Researcher: The target is an FeS cluster biogenesis domain-containing protein from Weissella, possibly just one domain of it: MYLTFSDTALQRISPLVTTDTRIALDLDDGVGPFSNSATCTFDVAFNLVLCQASDLSDDFNMTIDSDLGPVYIKDYTTEQLDSALNLDVDHYLRYKLSGPSGILDPNVTLRNLQPVG

The starting design is a 74-residue minibinder: NSIFKEKLLDLFLIKFFKLMPAKKPSKKSIKSFIKFAKYVVEVFKNADNEYEKELYKKIKLHLRIFEHRLKKYQ

Co-folded model of the target and the binder:
């Protein structure tokens, strides 16, 4: 399973990534430190999270490979993913997660939780 | 039949939306929902159209999420 970033997505995200950065693809389901349990939705939604290693809970127990290194996921997330994934930016500058089966999320939220300075 | 599935889906969503926003639902409430959700999954697993296939996938996902949450209580 591999997450490809489009050139435009890389241009926006790559400057935020250091050797200390951990990247998570969070299924927004109320489980773990990045999900909001107060947001009630039946539909599938994702967050792309840039964080420190200490921010990852044991819920993030699997990795997938990507153009920016390992991406941490909760293992059951794989049921909502394809073996080949693409993160792109649309003409409204919104992140879009897709695969061979089609659009998986047309509006992924990028969350940079890394400390400033 | 489609009427039964519609009523069952409505009941599933009522229970789901009552339980999902609770910050700390009781272990008993989670177990009860999981038992019900397993039944709903069985009803929808033989989907005949794309709409029901998508519902089945979402229902199954939420069952898996609540099973994961139950494990965290133990």
């Amino acid at each position: 399973m591999y997450l490809t970033f489009s050139d435009t997505a890389l241009q926006r995200i790559s400057p935020l990534v250091t050797t200390d950065t951990r990247i998570a693809l969070d299924l927004d389901d109320g489980v773990g430190p990045f999900s909001n349990s107060a947001t009630c939705t039946f539909d599938v939604a994702f967050n792309l999270v840039l964080c420190q290693a200490s921010d990852l809970s044991d819920d993030f127990n699997m990795t997938i490979d990507s153009d920016l290194g390992p991406v941490y996921i909760k293992d059951y997330t794989t049921e909502q993913l394809d073996s080949a994934l693409n993160l792109d930016v649309d003409h409204y500058l919104r992140y879009k997660l897709s695969g061979p089966s089609g659009i998986l999320d047309p509006n992924v939220t990028l969350r940079n939780l890394q400390p400033v300075g | 039949n489609s009427i039964f599935k519609e009523k069952l889906l409505d009941l599933f969503l009522i229970k789901f939306f009552k339980l999902m926003p609770a910050k700390k639902p009781s272990k008993k409430s989670i177990k009860s929902f999981i038992k019900f959700a397993k039944y709903v999954v069985e009803v929808f697993k033989n989907a005949d159209n794309e709409y029901e296939k998508e519902l089945y996938k979402k229902i199954k996902l939420h069952l898996r999420i609540f099973e994961h949450r139950l494990k965290k209580y133990q």

How does it sit?

Modeller: Every structure and binding effect described here is computed rather than measured. The binder's first and third helices surround target Phe42 with Phe12, Leu13, Phe16, Lys58, Ile59 and His62. The third helix also forms salt bridges: Lys58 to target Asp43, Arg64 to target Glu79, and Lys72 to target Asp58 and Asp59. This is our initial working design.

Researcher: The first round puts glutamate in place of Lys60, which grazes target Glu79, and methionine in place of His62, which rests against target Phe42 and hydrogen-bonds to its backbone. Does affinity stay intact?

Modeller: No, predicted affinity drops, and the variant has no reliable placement. Methionine cannot reproduce histidine's hydrogen bonding, and glutamate may repel target Glu79, but either edit could be responsible.

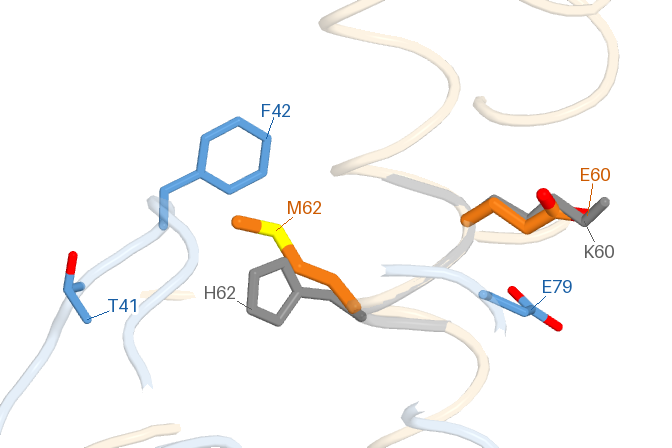
Methionine in place of His62 and glutamate in place of Lys60, overlaid on the earlier pose, with old side chains gray, new ones orange, and target Thr41, Phe42 and Glu79 blue. Only one of the repeated predictions is pictured each time, with dashes for its possible hydrogen bonds; some don't hold up in repeat predictions, and the text doesn't count them.

Researcher: Take lysine in place of Arg64, which pairs with target Glu79, and leucine in place of Ile65, which touches target Asp29 and Tyr76. Does that help or hurt?

Modeller: It hurts in the prediction, leaving the pose uncertain. Charge and hydrophobicity are preserved, so side-chain shape may matter at one or both sites.

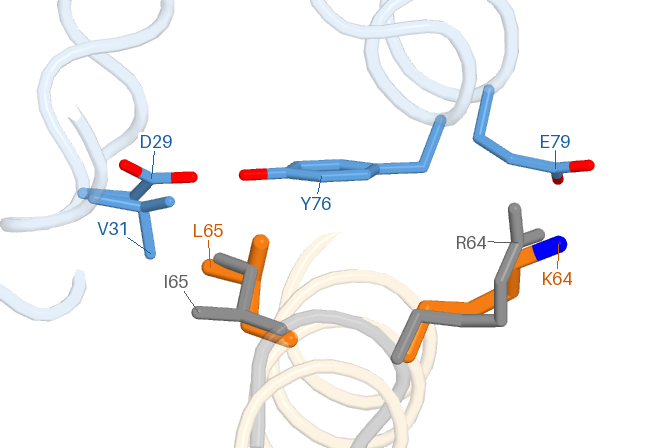
Leucine in place of Ile65 and lysine in place of Arg64, with target Asp29, Val31, Tyr76 and Glu79.

Researcher: With arginine in place of Leu61, which lies against target Leu27 and Gln80, is binding tighter or looser?

Modeller: Tighter, as modelled, and this becomes the working design. The pose shifts. Arg61 touches target Val44 and hydrogen-bonds to target Gln80 and the backbone of target Leu104. Its long chain probably preserves some nonpolar contact while its tip reaches polar groups that leucine cannot use.

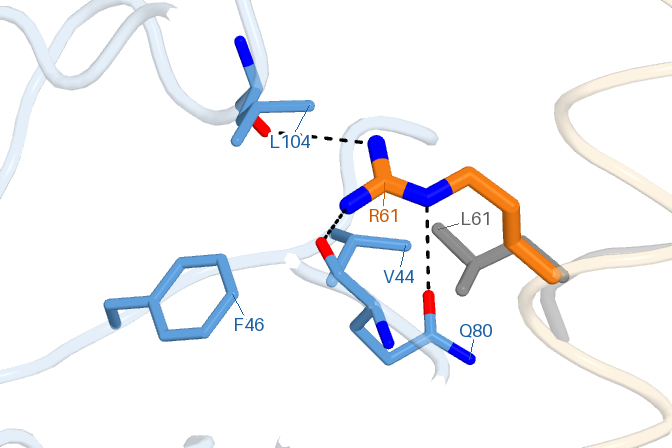
Arginine in place of Leu61, with the old binder overlaid on the new pose, near target Val44, Phe46, Gln80 and Leu104.

Researcher: Gain, loss or no change from leucine in place of Ile59, which touches target Phe42?

Modeller: A large predicted loss, with no dependable pose. Only the branching changes, which suggests that the fit around that ring is sensitive to shape in this version of the binder.

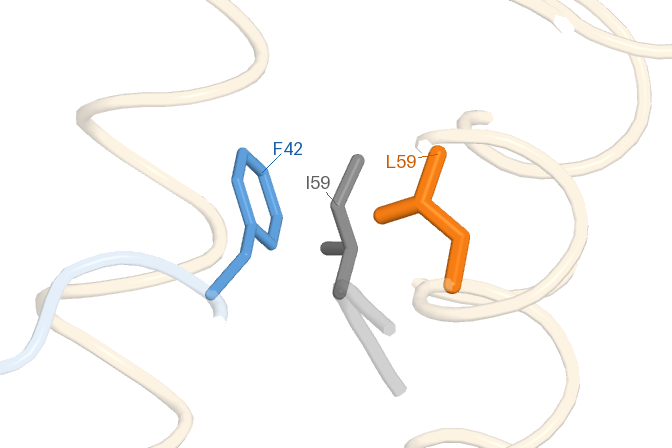
Leucine in place of Ile59, beside target Phe42.

Researcher: On the first helix, Phe16 also touches target Phe42. Does tyrosine in place of Phe16 leave affinity intact?

Modeller: No, computed affinity drops sharply, and the binder's position is unresolved. The added hydroxyl may be hard to accommodate while this residue lies against the target's ring.

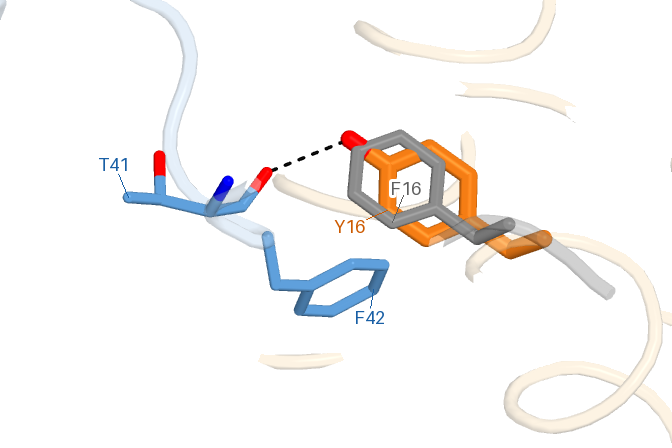
Tyrosine in place of Phe16, beside target Thr41 and Phe42.

Researcher: This round has leucine in place of Phe16, tyrosine in place of Pro21 and asparagine in place of Lys72. Phe16 meets target Phe42, Pro21 skims target Ser37 through Thr39, and Lys72 reaches target Val31 and Asp59. Help or hurt?

Modeller: It hurts predicted binding badly, and no clear pose emerges. Losing an aromatic contact or the lysine's salt bridge could contribute, as could extra bulk at position 21.

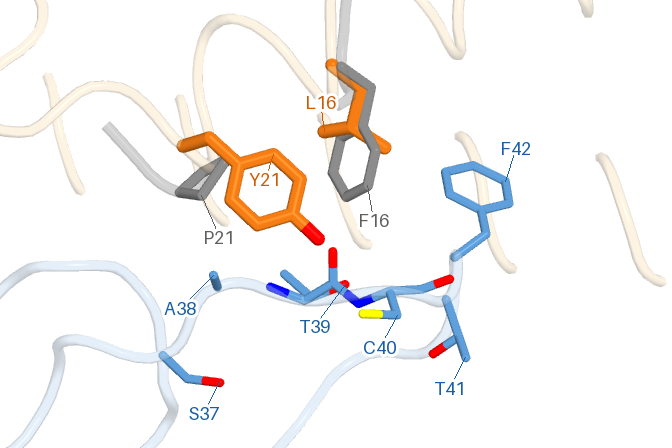
Tyrosine in place of Pro21 and leucine in place of Phe16, overlaid on the earlier pose, with target Ser37 through Phe42.

Researcher: Now methionine in place of Leu13 and of Ile59, both touching target Phe42, plus phenylalanine in place of Pro21, beside the same target loop. Tighter or looser?

Modeller: Far looser, by prediction, with no settled placement. Flexible methionines may hold the ring less well, though their effect cannot be separated from the new phenylalanine's.

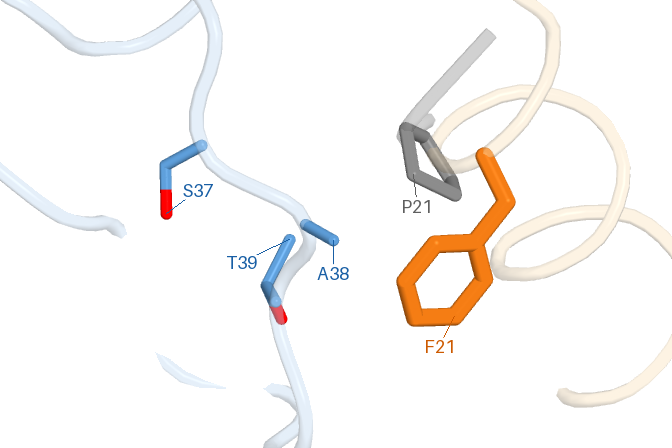
Phenylalanine in place of Pro21, overlaid on the earlier pose, with target Ser37, Ala38 and Thr39.

Researcher: Consider arginine in place of Lys58 and of Lys72, which pair with target Asp43 and Asp59 respectively, and alanine in place of Ile65, which touches target Leu27, Asp29, Val44 and Gln80. Gain, loss or no change?

Modeller: A large computed loss, without a trustworthy pose. Both charges survive, so the gap left by alanine is a plausible cause, though it is not isolated.

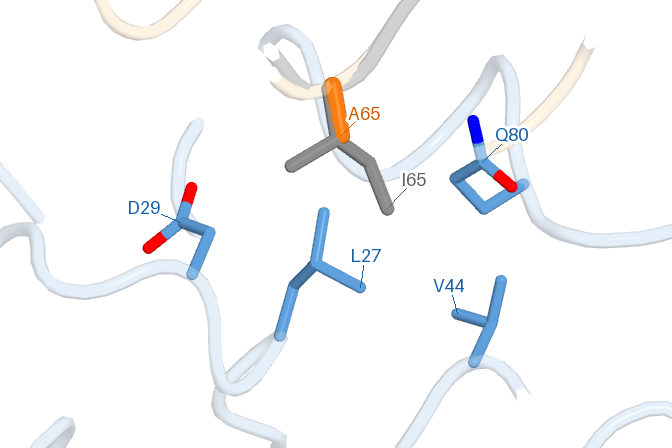
Alanine in place of Ile65, overlaid on the earlier pose, with target Leu27, Asp29, Val44 and Gln80.

Researcher: Next come glutamine in place of Phe17, threonine in place of Lys23 and proline in place of Lys27. Phe17 covers target Cys40 through Phe42, loop residue Lys23 touches target Asn36, and Lys27 has no lasting contact. Does affinity hold?

Modeller: No, predicted affinity falls steeply, and the pose is uncertain. Glutamine removes a broad nonpolar face, while proline might alter the binder's second helix.

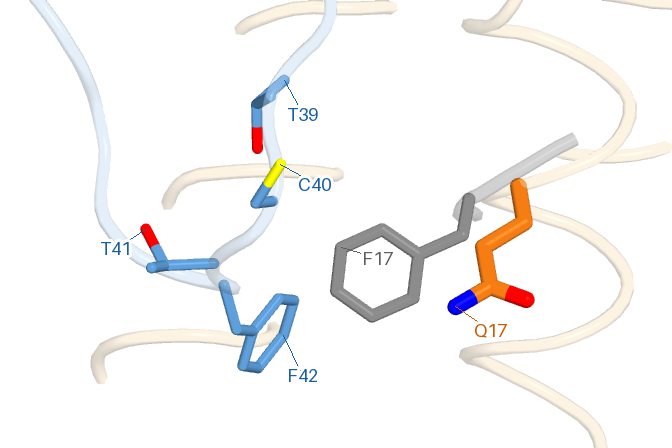
Glutamine in place of Phe17, overlaid on the earlier pose, with target Thr39 through Phe42.

Researcher: Glutamine in place of Phe17 returns, with phenylalanine in place of Lys15, which has no regular target partner, and tyrosine in place of His68, which touches target Tyr76 and hydrogen-bonds to target Glu79. Help or hurt?

Modeller: It hurts, as modelled, and the new contacts cannot be trusted. The shared edit casts suspicion on losing Phe17, but disturbing the histidine's hydrogen bond could also matter.

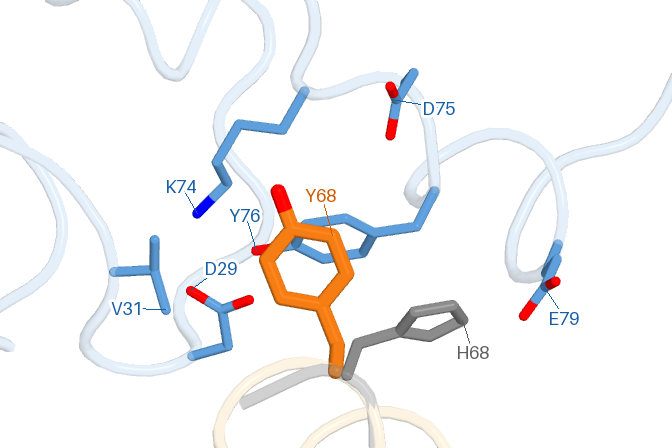
Tyrosine in place of His68, overlaid on the earlier pose, near target Asp75, Tyr76 and Glu79.

Researcher: What about valine in place of Leu9, which makes no consistent target contact, and glutamine in place of Pro21, which brushes target Ser37 through Thr39? Tighter or looser?

Modeller: Much looser in the prediction, with no reliable pose. Neither old residue offers much contact to lose, so the contacts don't explain this.

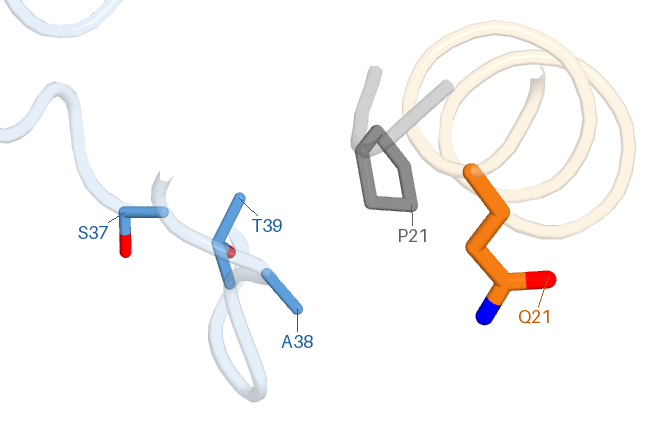
Glutamine in place of Pro21, overlaid on the earlier pose, with target Ser37, Ala38 and Thr39.

Researcher: This round combines glutamine in place of Pro21, by that loop, leucine in place of Ile59, against target Phe42, and phenylalanine in place of Leu70, which lacks a lasting contact. Gain, loss or no change?

Modeller: A large predicted gain, and all three edits enter the working design. The pose shifts, with Gln21 hydrogen-bonding to the backbone of target Asp29 and touching target Gly30. Leu59 meets target Phe42, and Leu9 joins it as Phe16 and Phe17 leave that ring. Phe70 has no consistent target partner. Two of these edits appeared in losing rounds, so their value probably depends on the combination and its new pose. None earns the credit alone.

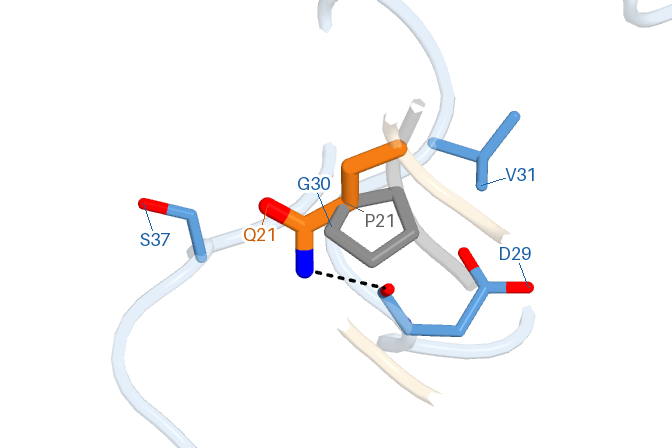
Glutamine in place of Pro21, with the old binder overlaid on the new pose, near target Asp29, Gly30, Val31 and Ser37.

Researcher: Take valine in place of Leu9, now touching target Phe42, and tyrosine in place of Phe16, now without a stable contact. Does affinity stay intact?

Modeller: Predicted affinity actually increases, and both edits are kept. Val9 still touches target Phe42, and Tyr16 stays off the interface, which may be why its hydroxyl is now tolerated. Binder Lys58 loses its salt bridge to target Asp43, and Arg61 its packing against target Glu79, so the contacts leave the gain unexplained.

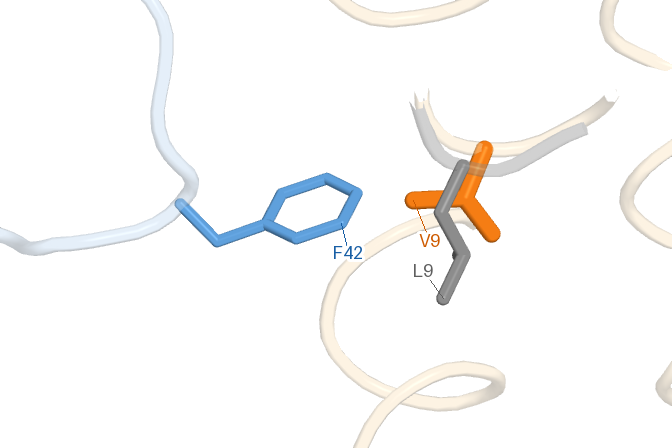
Valine in place of Leu9, beside target Phe42.

Researcher: Now valine in place of Phe12, tryptophan in place of Lys58 and tyrosine in place of His62. All three old residues touch target Phe42. Help or hurt?

Modeller: It hurts computed binding greatly, and no placement is convincing. Shrinking one wall of the pocket while enlarging the other probably spoils the fit around the ring.

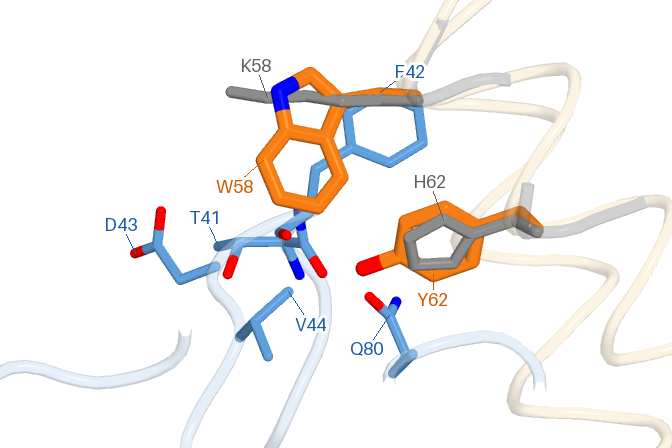
Tyrosine in place of His62 and tryptophan in place of Lys58, overlaid on the earlier pose, with target Thr41 through Val44 and Gln80.

Researcher: With only serine in place of His62, at that same contact with target Phe42, is binding tighter or looser?

Modeller: Neither; it is predicted to bind about as well, and the working design keeps histidine. Serine only grazes the ring, while binder His68 gains packing against target Glu79. A large side chain at position 62 seems dispensable in this pose.

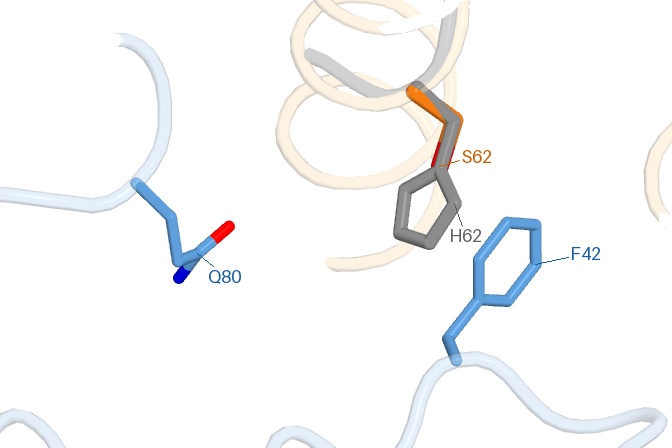
Serine in place of His62, with target Phe42 and Gln80.

Researcher: Binder Arg61 now hydrogen-bonds to the backbone of target Glu79 and lies against target Gln80. Gain, loss or no change from glutamate in place of Arg61?

Modeller: A heavy predicted loss, with the pose unresolved. Glutamate's side chain cannot donate that hydrogen bond, and its negative charge is probably unwelcome near target Glu79.

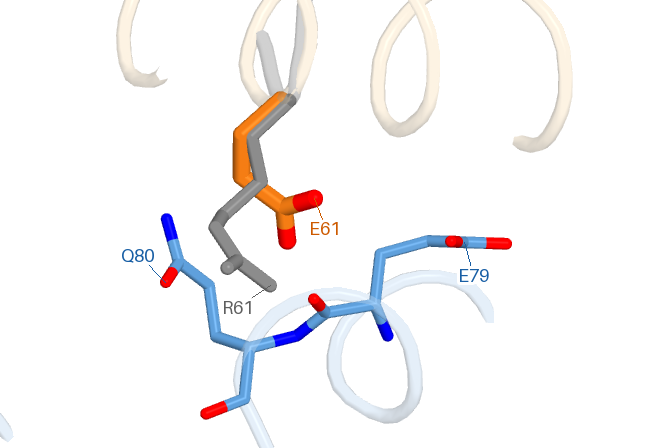
Glutamate in place of Arg61, overlaid on the earlier pose, with target Glu79 and Gln80.

Researcher: Consider lysine in place of Phe17, which touches target Asp29, Thr39 and Cys40, and leucine in place of His68, which meets target Asp75 and Tyr76 and hydrogen-bonds to target Glu79. Is affinity preserved?

Modeller: No, modelled affinity drops sharply, with no dependable pose. Lysine may be a poor substitute for a flat ring, even near an aspartate, and leucine gives up the hydrogen bond.

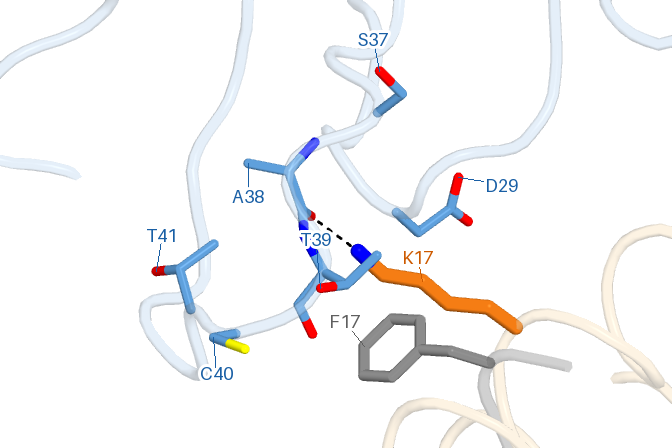
Lysine in place of Phe17, with target Asp29 and Ser37 through Thr41.

Researcher: Next are tyrosine in place of Phe12, against target Phe42, glutamate in place of Arg61, by target Glu79 and Gln80, and asparagine in place of Arg69, which touches target Val31 and Tyr76 and pairs with target Asp59. Help or hurt?

Modeller: It hurts severely in the prediction, leaving the placement unclear. Glutamate at position 61 causes a large loss by itself, so this says little about the other edits.

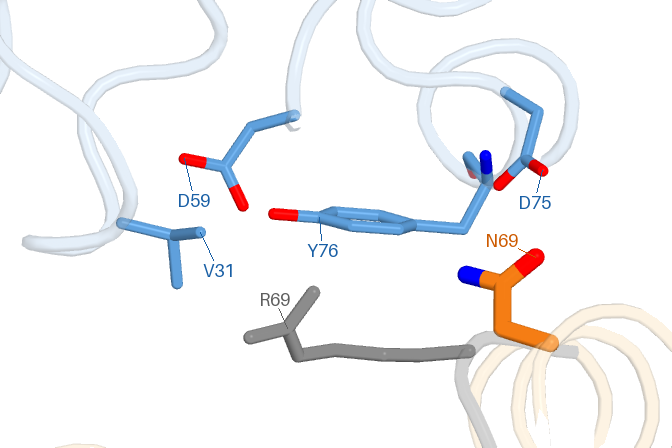
Asparagine in place of Arg69, overlaid on the earlier pose, with target Val31, Asp59, Asp75 and Tyr76.

Researcher: Take phenylalanine in place of Leu13, which lies along target Cys40 through Phe42, and valine in place of Gln21, which engages the backbone of target Asp29 and touches target Gly30. Tighter or looser?

Modeller: Far looser, as computed, and the pose is unreliable. Phenylalanine may crowd the target loop, and valine cannot supply glutamine's hydrogen bond. Either could account for it.

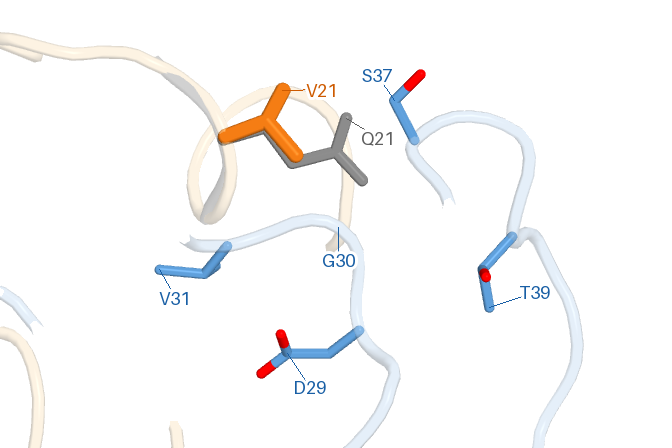
Valine in place of Gln21, overlaid on the earlier pose, with target Asp29, Gly30, Val31, Ser37 and Thr39.

Researcher: Which design comes out best overall?

Modeller: The one carrying Val9, Tyr16, Gln21, Leu59, Arg61 and Phe70. It has a confidently modelled interface and is predicted to bind far better than the start. Its sequence is: NSIFKEKLVDLFLIKYFKLMQAKKPSKKSIKSFIKFAKYVVEVFKNADNEYEKELYKKLKRHLRIFEHRFKKYQ

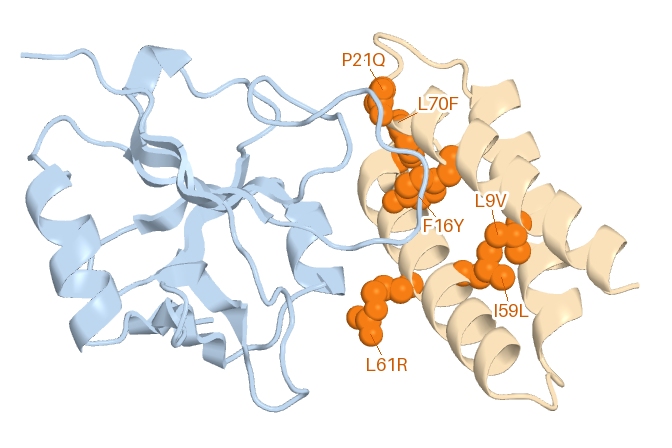
The whole final complex, with the target pale blue, the binder pale orange and the side chains that differ from the start as orange spheres.

Researcher: What does this target want from a binder?

Modeller: The predictions favor a closely fitted, mostly nonpolar pocket for target Phe42, built from binder Val9, Phe12, Leu13, Leu55 and Leu59, together with Lys58 and His62, although serine serves about as well at 62. Beside it, they favor an aromatic residue at binder position 17 against target Asp29, Thr39 and Cys40, and glutamine at 21 to reach the target's backbone.

Along the third helix, they favor positive charges and hydrogen-bond donors facing an acidic surface: Arg61, Arg64 and His68 around target Glu79, and Arg69 at target Asp59. Nonpolar Met20 and Ile65 on the binder cover target Tyr76.

The clearest thing to avoid is a negative charge at binder position 61. Resizing several pocket residues together, shrinking Ile65 and making position 17 polar also look unfavorable, though that evidence comes from combined edits. These preferences depend on context: leucine at 59 and tyrosine at 16 each cause a large predicted loss alone in an earlier pose, yet both belong to the best design.